Client: The target is a flagellar operon protein from Bacteriovoracales, possibly just one domain of it: MERVTHQLTISKHAKKRLLERQIHFSENDYSRLNEAAHKLKLKGVKESLVITDDAAFILDIDRYCLITAVNKDELSDNIFTKIDATMIL

The starting binder is an antibody Fv: VH: QVQLVQSGAEVKKPGASVKVSCKASGYTFTKYIMNWVRQAPRQGLEWMGMIIPIWNKSRYAQKFKDRVTMTRDTSTSTVYMELSSLRSEDTAVYYCARLPFADIDPDGFYWGQGTLVTVSS VL: DIVMTQTPLSLSVTPGQPASISCRSSESLLNSSGSSRLYWYLHKPGQPPQLLIYLVSNLYSGVPDRFSGSGSGTDFTLKISRVEAEDVGVYYCMQYGVGGVTFGGGTKVEIK

Predicted structure:
Amino acid sequence: MERVTHQLTISKHAKKRLLERQIHFSENDYSRLNEAAHKLKLKGVKESLVITDDAAFILDIDRYCLITAVNKDELSDNIFTKIDATMIL
Amino acid sequence: QVQLVQSGAEVKKPGASVKVSCKASGYTFTKYIMNWVRQAPRQGLEWMGMIIPIWNKSRYAQKFKDRVTMTRDTSTSTVYMELSSLRSEDTAVYYCARLPFADIDPDGFYWGQGTLVTVSS
Amino acid sequence: DIVMTQTPLSLSVTPGQPASISCRSSESLLNSSGSSRLYWYLHKPGQPPQLLIYLVSNLYSGVPDRFSGSGSGTDFTLKISRVEAEDVGVYYCMQYGVGGVTFGGGTKVEIK
Repeated sequence: MERVTHQLTISKHAKKRLLERQIHFSENDYSRLNEAAHKLKLKGVKESLVITDDAAFILDIDRYCLITAVNKDELSDNIFTKIDATMIL
Repeated sequence: QVQLVQSGAEVKKPGASVKVSCKASGYTFTKYIMNWVRQAPRQGLEWMGMIIPIWNKSRYAQKFKDRVTMTRDTSTSTVYMELSSLRSEDTAVYYCARLPFADIDPDGFYWGQGTLVTVSS
Repeated sequence: DIVMTQTPLSLSVTPGQPASISCRSSESLLNSSGSSRLYWYLHKPGQPPQLLIYLVSNLYSGVPDRFSGSGSGTDFTLKISRVEAEDVGVYYCMQYGVGGVTFGGGTKVEIK
């Protein structure tokens, strides 16, 4: 049984990006990101890139917030300049 | 336990290409970014680029972007780095490595044993 | 693009004495939450580099607590409170994110 005491919020900006970029975002994807945020919090990470099969997500770990999402083809160097860690799911 | 085992030393002439392999074991290959770093004699460490294995996508250091290609084979858990148009200044030990920003696991930072590539006429 | 400058280039230290190594980046390494993406490695001859400190000040697993890191933004310091014979080697700072990964030029630490 996973102990997830925090719930990841999805920012307005991230919701827009998911729709605009046609990124598939299931309940399973949400659950996996929420678990990832918890693990990253325990390791002292403040902001992380989380990569799935289909997309990349930027999480604010201190606030438990999904900040934005990008497709594989839209991943750019400037995304890496502002994060503490990268996790691949 | 995690191991990164690289191919053997190579001697090349200027203008040739070299392809170094790095076989990963002891972990789920597609869940970690792989980096390539080199060190020329009496020089510091120099990052060449990285590959995201799950996406088969690479980022290259600006210095190398026109000469380097990084690929992977998920069936053998192996990454490759190919450097073309070799010059004498490309003589170096080449390392594959899992570096900190790709993995937050305390056990996640590993380096291959290194591969000496010598470029001489 | 980004330049990582280490000082000094070499240190010769009496055993048991402290050592201090400086690393300066040409651009800020701060992320949006105020953390800095800076790492310290030790490279001993004949061995792959080994991680000492991640994200400025966090000791990697198995690294003795005589090592410490500090700094923010563009200026960072690695300190060894009491240098031991096993600490000999070349120390590198490393950043990731700006133009990929950049290492500093290295600081060679020797025992007198």

Where does it sit?

Consultant: Against a hydrophobic patch around target Ile51, Phe80 and Ile88, flanked by acidic Asp77 and Asp84. All structures and outcomes here are computed, not measured. H: and L: mark the binder's heavy and light chains, each numbered sequentially; unprefixed residues are the target's.

Client: The first trial puts leucine in place of H:Ile104, which contacts Leu40, Lys43 and Met87, and aspartate in place of L:Asn31, which hydrogen-bonds to Asp84. These would impair recognition. True?

Consultant: Not true; predicted recognition stays steady, so neither is kept. Leucine loses Lys43, and aspartate puts a like charge beside Asp84, apparently at little cost.

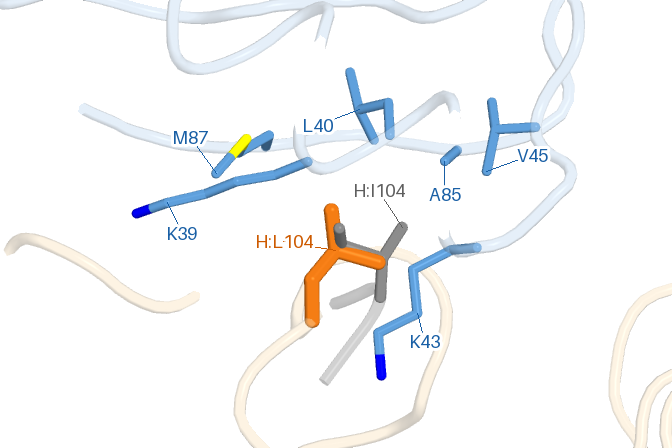
Leucine in place of H:Ile104 near Leu40, Lys43 and Met87, with the old side chain gray, the new orange and target residues blue. Dashes in these pictures mark polar contacts in a single prediction; the description keeps to bonds found in a majority of the models.

Client: H:Trp55 lies against Ile51, Ala55, Ala56, Lys72 and Leu75, and hydrogen-bonds to the backbone of Thr52 and Asp53. Does phenylalanine in its place improve binding, or is it a liability?

Consultant: It's a severe predicted liability, so tryptophan stays. No reliable bound arrangement emerges, probably because phenylalanine fills less space and lacks the indole's hydrogen-bond donor.

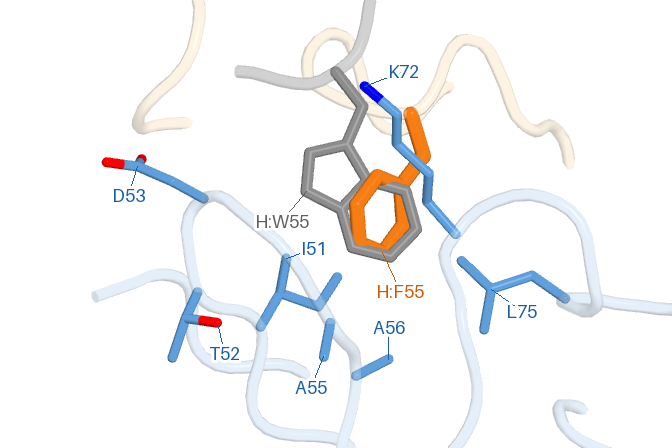
Phenylalanine in place of H:Trp55, with Ile51, Thr52, Asp53 and Leu75.

Client: Is the binder improved by tryptophan in place of H:Ile33, which grazes Thr86 and Ile88?

Consultant: It appears not; modelled binding worsens, and the mutation is dropped. Tryptophan reaches Phe80, but H:Ile104 loses Leu40. Such a large ring may shift the fit.

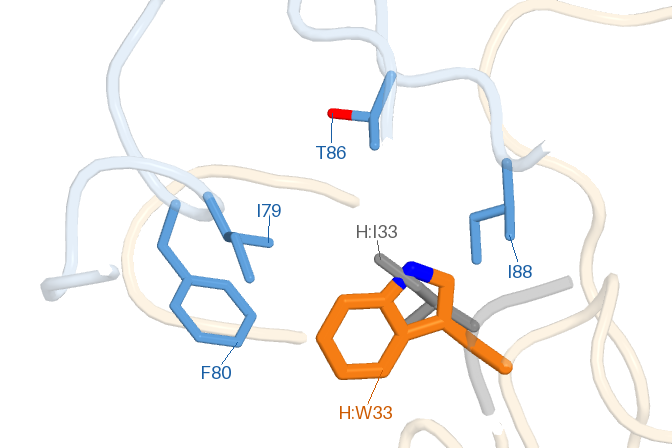
Tryptophan in place of H:Ile33, with Phe80, Thr86 and Ile88.

Client: Serine in place of H:Ile52, which rests on Ile51: keep or toss?

Consultant: Toss; predicted binding worsens sharply, and the binder cannot be placed with confidence. A small polar residue probably leaves a gap against this hydrophobic surface.

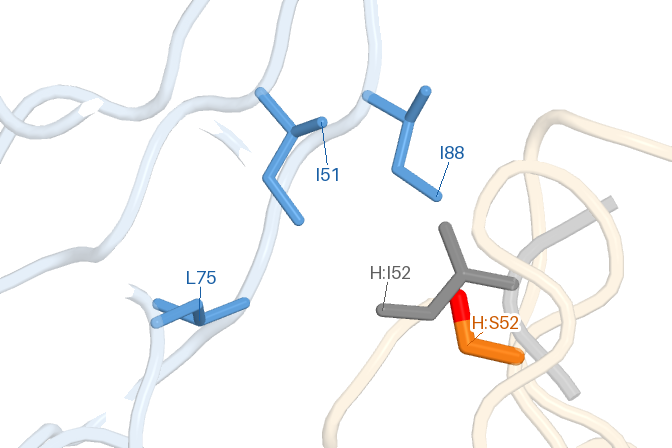
Serine in place of H:Ile52, with Ile51, Leu75 and Ile88.

Client: H:Ala102 brushes Thr86, while L:Ser35 skims Lys46 and Asp84. Are leucine in place of the alanine and lysine in place of the serine bad news?

Consultant: Neither good nor bad for computed binding, so both are left behind. Leucine meets Asp84 and Ala85, lysine finds no lasting partner, and H:Ile104 loses Met87. Gains and losses may cancel.

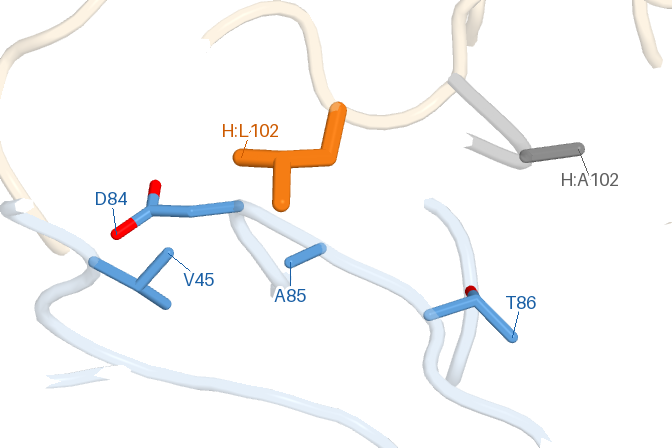
Leucine in place of H:Ala102 near Asp84, Ala85 and Thr86, with the old binder overlaid on the new pose.

Client: Should I prioritize phenylalanine in place of H:Tyr32, which grazes Ile88, with valine in place of H:Phe101, which contacts Phe80 and shares a backbone hydrogen bond with Thr86?

Consultant: No particular reason; expected binding is about unchanged, and neither carries forward. H:Phe32 still grazes Ile88, while valine only skims Asp84, Ala85 and Thr86. The contacts don't explain why losing the ring costs so little.

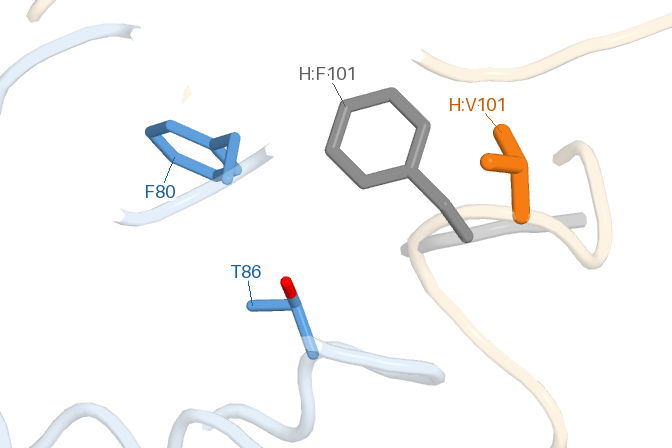
Valine in place of H:Phe101, with Phe80 and Thr86.

Client: Take arginine in place of H:Lys57, which lightly touches Lys72 and Asp73, and tyrosine in place of L:Gly97, which just reaches Thr81. These would impair recognition. True?

Consultant: Not true; predicted recognition holds, and the starting design stands. Arginine bonds to Lys72's backbone and forms a salt bridge with Asp73, while tyrosine covers Phe80 and Thr81. Lost light-chain hydrogen bonds to Asp84 and Glu47 may offset this.

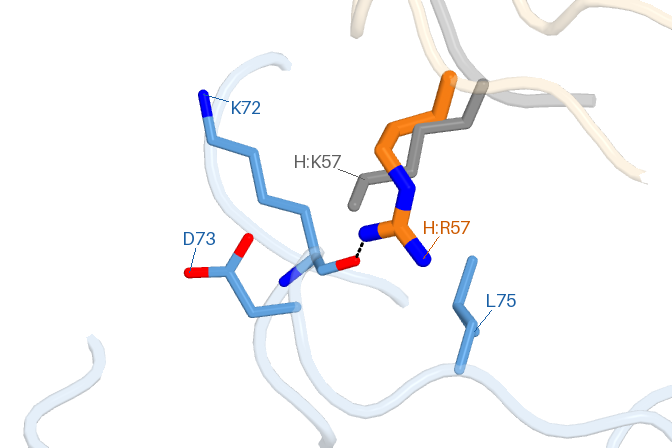
Arginine in place of H:Lys57, with Lys72, Asp73 and Leu75.

Client: L:Arg37 hydrogen-bonds to Thr81's backbone and touches Ile83; L:Val98 rests on Thr81. Does leucine in place of the arginine, with isoleucine in place of the valine, help or hinder binding?

Consultant: Neither; the pair is predicted to be neutral and isn't kept. Both contact Lys82, and leucine retains Ile83, so new packing may compensate for the missing bond.

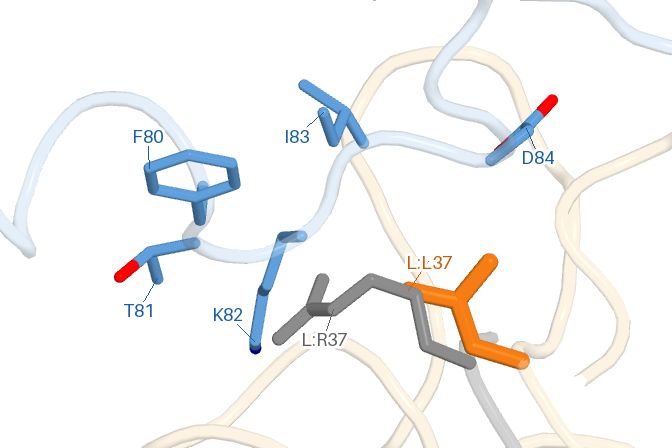
Leucine in place of L:Arg37, with Thr81, Lys82 and Ile83.

Client: Is the binder improved by serine in place of L:Val98, which sits against Thr81, and lysine in place of L:Gly100, which has no consistent target contact?

Consultant: It appears so; modelled binding improves, making this the best design so far. Serine forms a backbone-to-backbone hydrogen bond with Phe80, lysine edges up to Asp77, and L:Ser35, L:Arg37 and L:Tyr39 gain contacts with Asp84. The light chain may settle better, though neither mutation can be credited alone.

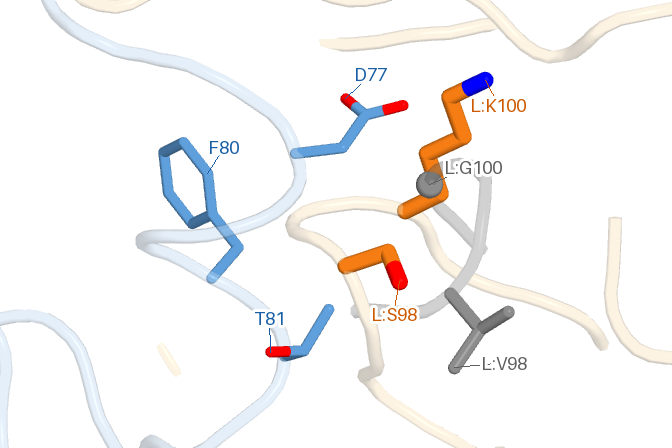
Serine in place of L:Val98 and lysine in place of L:Gly100, with Asp77, Phe80 and Thr81.

Client: Phenylalanine in place of H:Ile33, which now leans on Thr86: keep or toss?

Consultant: Keep; predicted binding improves. The ring nestles among Ile51, Phe80, Thr86 and Ile88, and L:Lys100 gains a salt bridge with Asp77. Phenylalanine seems to fill a space that tryptophan overfills, though that earlier trial had a different light chain.

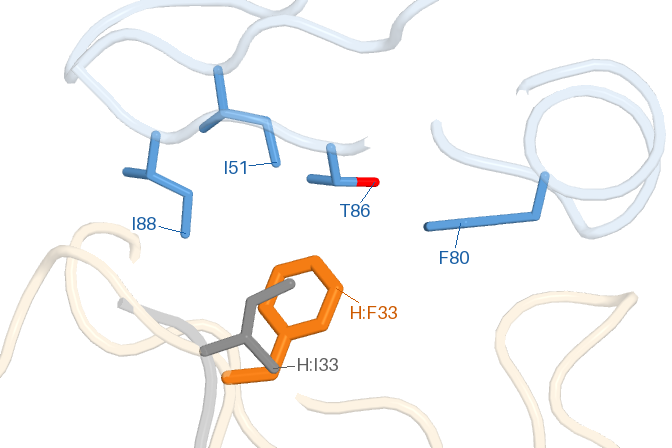
Phenylalanine in place of H:Ile33, with Ile51, Phe80, Thr86 and Ile88.

Client: Is it bad news to put glycine in place of H:Ala102, now against Ala85, and arginine in place of L:Gly97, which brushes Phe80 and Thr81?

Consultant: No, it's good news for computed binding, and both carry forward. Arginine lies against Thr81, glycine skims Asp84 and Ala85, and H:Phe101 and L:Arg37 gain hydrogen bonds to the backbone of Thr86 and Asp84, respectively. Loop flexibility or arginine's reach could be responsible.

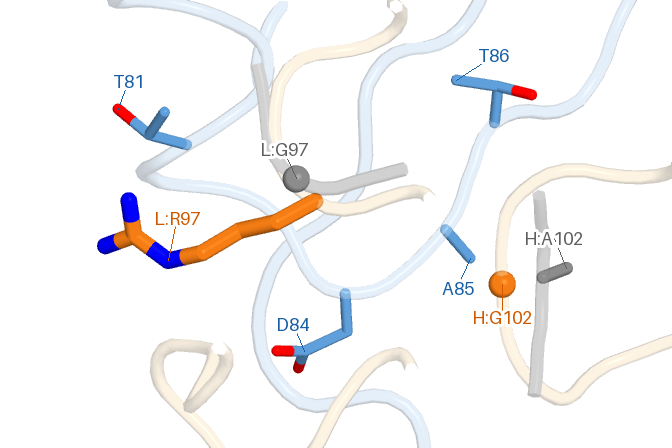
Glycine in place of H:Ala102 and arginine in place of L:Gly97, with Thr81, Asp84, Ala85 and Thr86.

Client: Should I prioritize arginine in place of H:Gly102, which skims Asp84 and Ala85, with tyrosine in place of L:Arg97, which contacts Thr81?

Consultant: No, set them aside; predicted binding falls. Tyrosine touches Thr81 and bonds to its backbone, but H:Arg102 finds no stable partner and H:Phe101 loses its bond with Thr86. The long side chain may disturb the heavy-chain loop, though either mutation could be at fault.

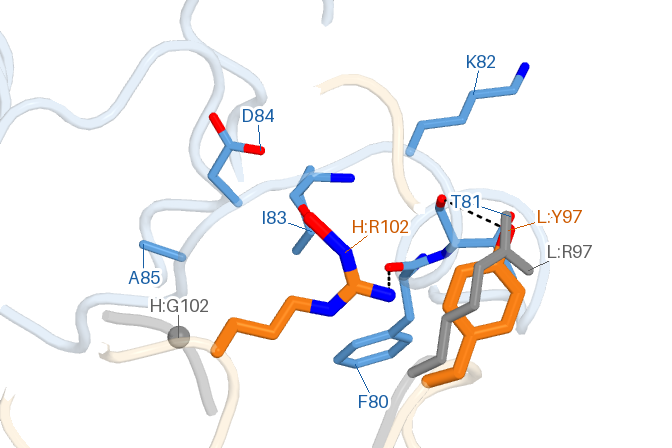
Arginine in place of H:Gly102 and tyrosine in place of L:Arg97, with Thr81, Asp84 and Ala85.

Client: H:Trp55 still sits among Ile51, Leu75 and their neighbors; H:Ile104 contacts Leu40, Lys43, Val45 and Ala85. Aspartate in place of the former and tryptophan in place of the latter would impair recognition. True?

Consultant: True; predicted recognition is greatly impaired, and both are discarded. No dependable complex emerges. Putting a charge in that hydrophobic site is a plausible cause, but the bulky H:Trp104 may contribute.

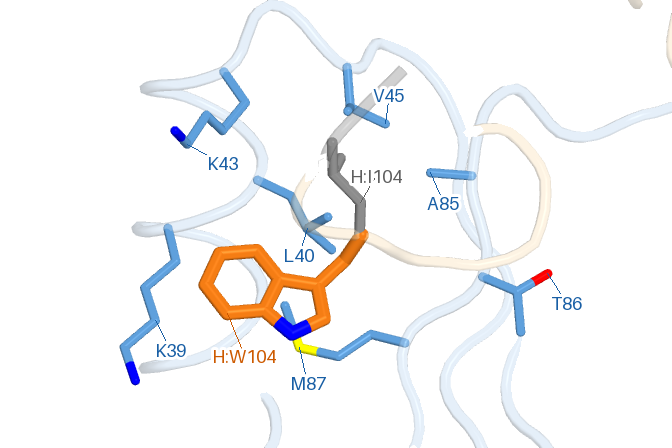
Tryptophan in place of H:Ile104, with Leu40, Lys43, Val45 and Ala85.

Client: H:Phe101 contacts Phe80, Ile83 and Thr86, and bonds to Thr86's backbone. Does tryptophan in its place improve binding, or is it a liability?

Consultant: It's a predicted liability, so phenylalanine stays. Tryptophan still touches Phe80 and Thr86 but loses Ile83 and the backbone bond. Since valine is tolerated in an earlier pair, excess size is the likely problem.

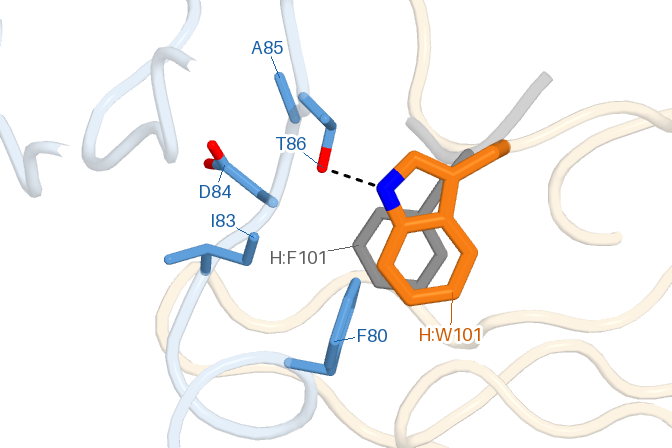
Tryptophan in place of H:Phe101, with Phe80, Ile83 and Thr86.

Client: Is the binder improved by tyrosine in place of H:Asp103, which scarcely reaches Asp84?

Consultant: It appears not; modelled binding hardly changes, and aspartate remains. Tyrosine also just grazes Asp84, and hydrogen bonds to the backbone of Thr86 and Asp84 disappear elsewhere, perhaps cancelling any relief of charge repulsion.

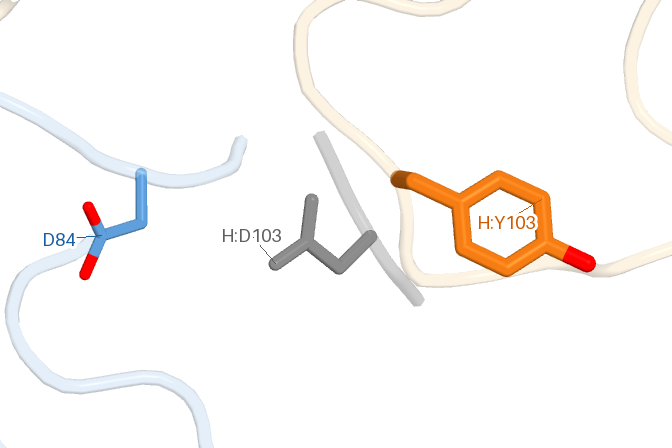
Tyrosine in place of H:Asp103, with Asp84.

Client: Glutamine in place of H:Ile104, which lies against Leu40, Lys43, Val45 and Ala85: keep or toss?

Consultant: Either; expected binding is about the same, so the best design so far stands. Glutamine keeps Lys43 and hydrogen-bonds to Thr86's backbone, seemingly an even trade for hydrophobic contact.

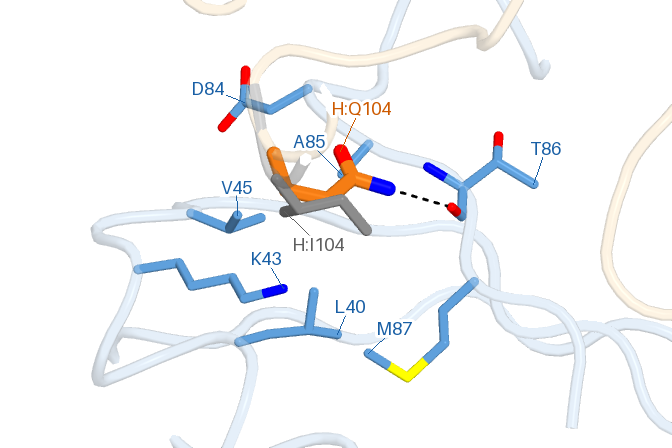
Glutamine in place of H:Ile104, with Leu40, Lys43 and Thr86.

Client: Is arginine in place of L:Ser33, which hydrogen-bonds to Asp84, bad news?

Consultant: No, it's good news for predicted binding, and it is kept. Arginine lies along Asp84, forms a salt bridge with it and bonds to Gly44's backbone. H:Asp103 also gains a backbone bond with Asp84, though some nearby bonds are lost. Length and positive charge probably suit this acidic spot.

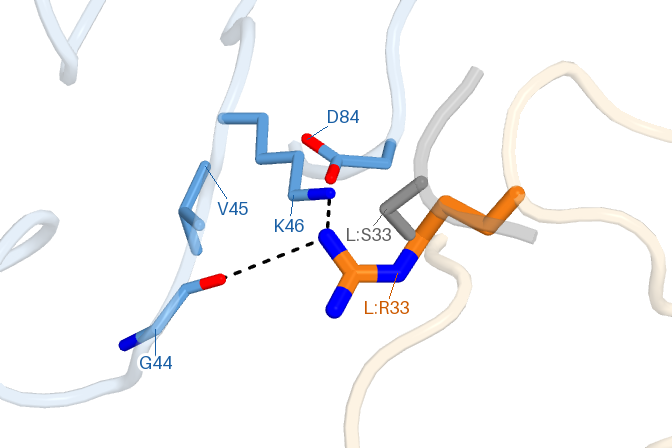
Arginine in place of L:Ser33, with Gly44, Lys46 and Asp84.

Client: Should I prioritize phenylalanine in place of L:Arg37, now hydrogen-bonded to the backbone of Phe80 and Ile83?

Consultant: No, leave it out; computed binding falls. The ring only brushes Ile83 and Asp84, and H:Asp103 loses its hold on Asp84. Unlike leucine earlier, phenylalanine seems to give up hydrogen bonding without packing well in return.

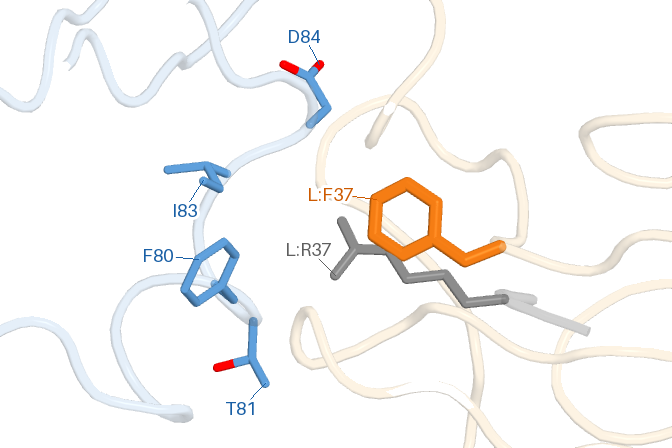
Phenylalanine in place of L:Arg37, with Phe80, Ile83 and Asp84.

Client: Which design is best overall?

Consultant: The one carrying H:Phe33, H:Gly102, L:Arg33, L:Arg97, L:Ser98 and L:Lys100. It is predicted to bind far better than the start, with a confidently modelled interface: VH: QVQLVQSGAEVKKPGASVKVSCKASGYTFTKYFMNWVRQAPRQGLEWMGMIIPIWNKSRYAQKFKDRVTMTRDTSTSTVYMELSSLRSEDTAVYYCARLPFGDIDPDGFYWGQGTLVTVSS VL: DIVMTQTPLSLSVTPGQPASISCRSSESLLNSRGSSRLYWYLHKPGQPPQLLIYLVSNLYSGVPDRFSGSGSGTDFTLKISRVEAEDVGVYYCMQYRSGKVTFGGGTKVEIK

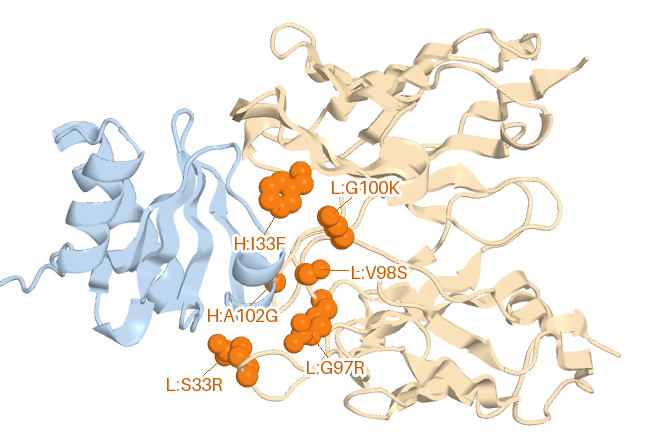
The final complex, with the target pale blue, the binder pale orange and side chains that differ from the start as orange spheres.

Client: What does this target want from a binder?

Consultant: The predictions favor well-fitted hydrophobic side chains over Ile51, Phe80 and Ile88: H:Trp55 and H:Phe33, supported by H:Ile52 and H:Phe101. Around them, they favor positive charges facing the target's aspartates, most clearly L:Arg33 at Asp84, with H:Arg59 and L:Lys100 at Asp77 and H:Lys57 at Asp73. L:Arg37 supplies hydrogen bonds to the target's backbone. L:Ser98 with L:Lys100, and H:Gly102 with L:Arg97, are supported only as pairs.

They tolerate leucine or glutamine in place of H:Ile104. They argue against shrinking H:Trp55, putting a small polar residue in place of H:Ile52, enlarging H:Phe33 or H:Phe101 to tryptophan, and putting phenylalanine in place of L:Arg37.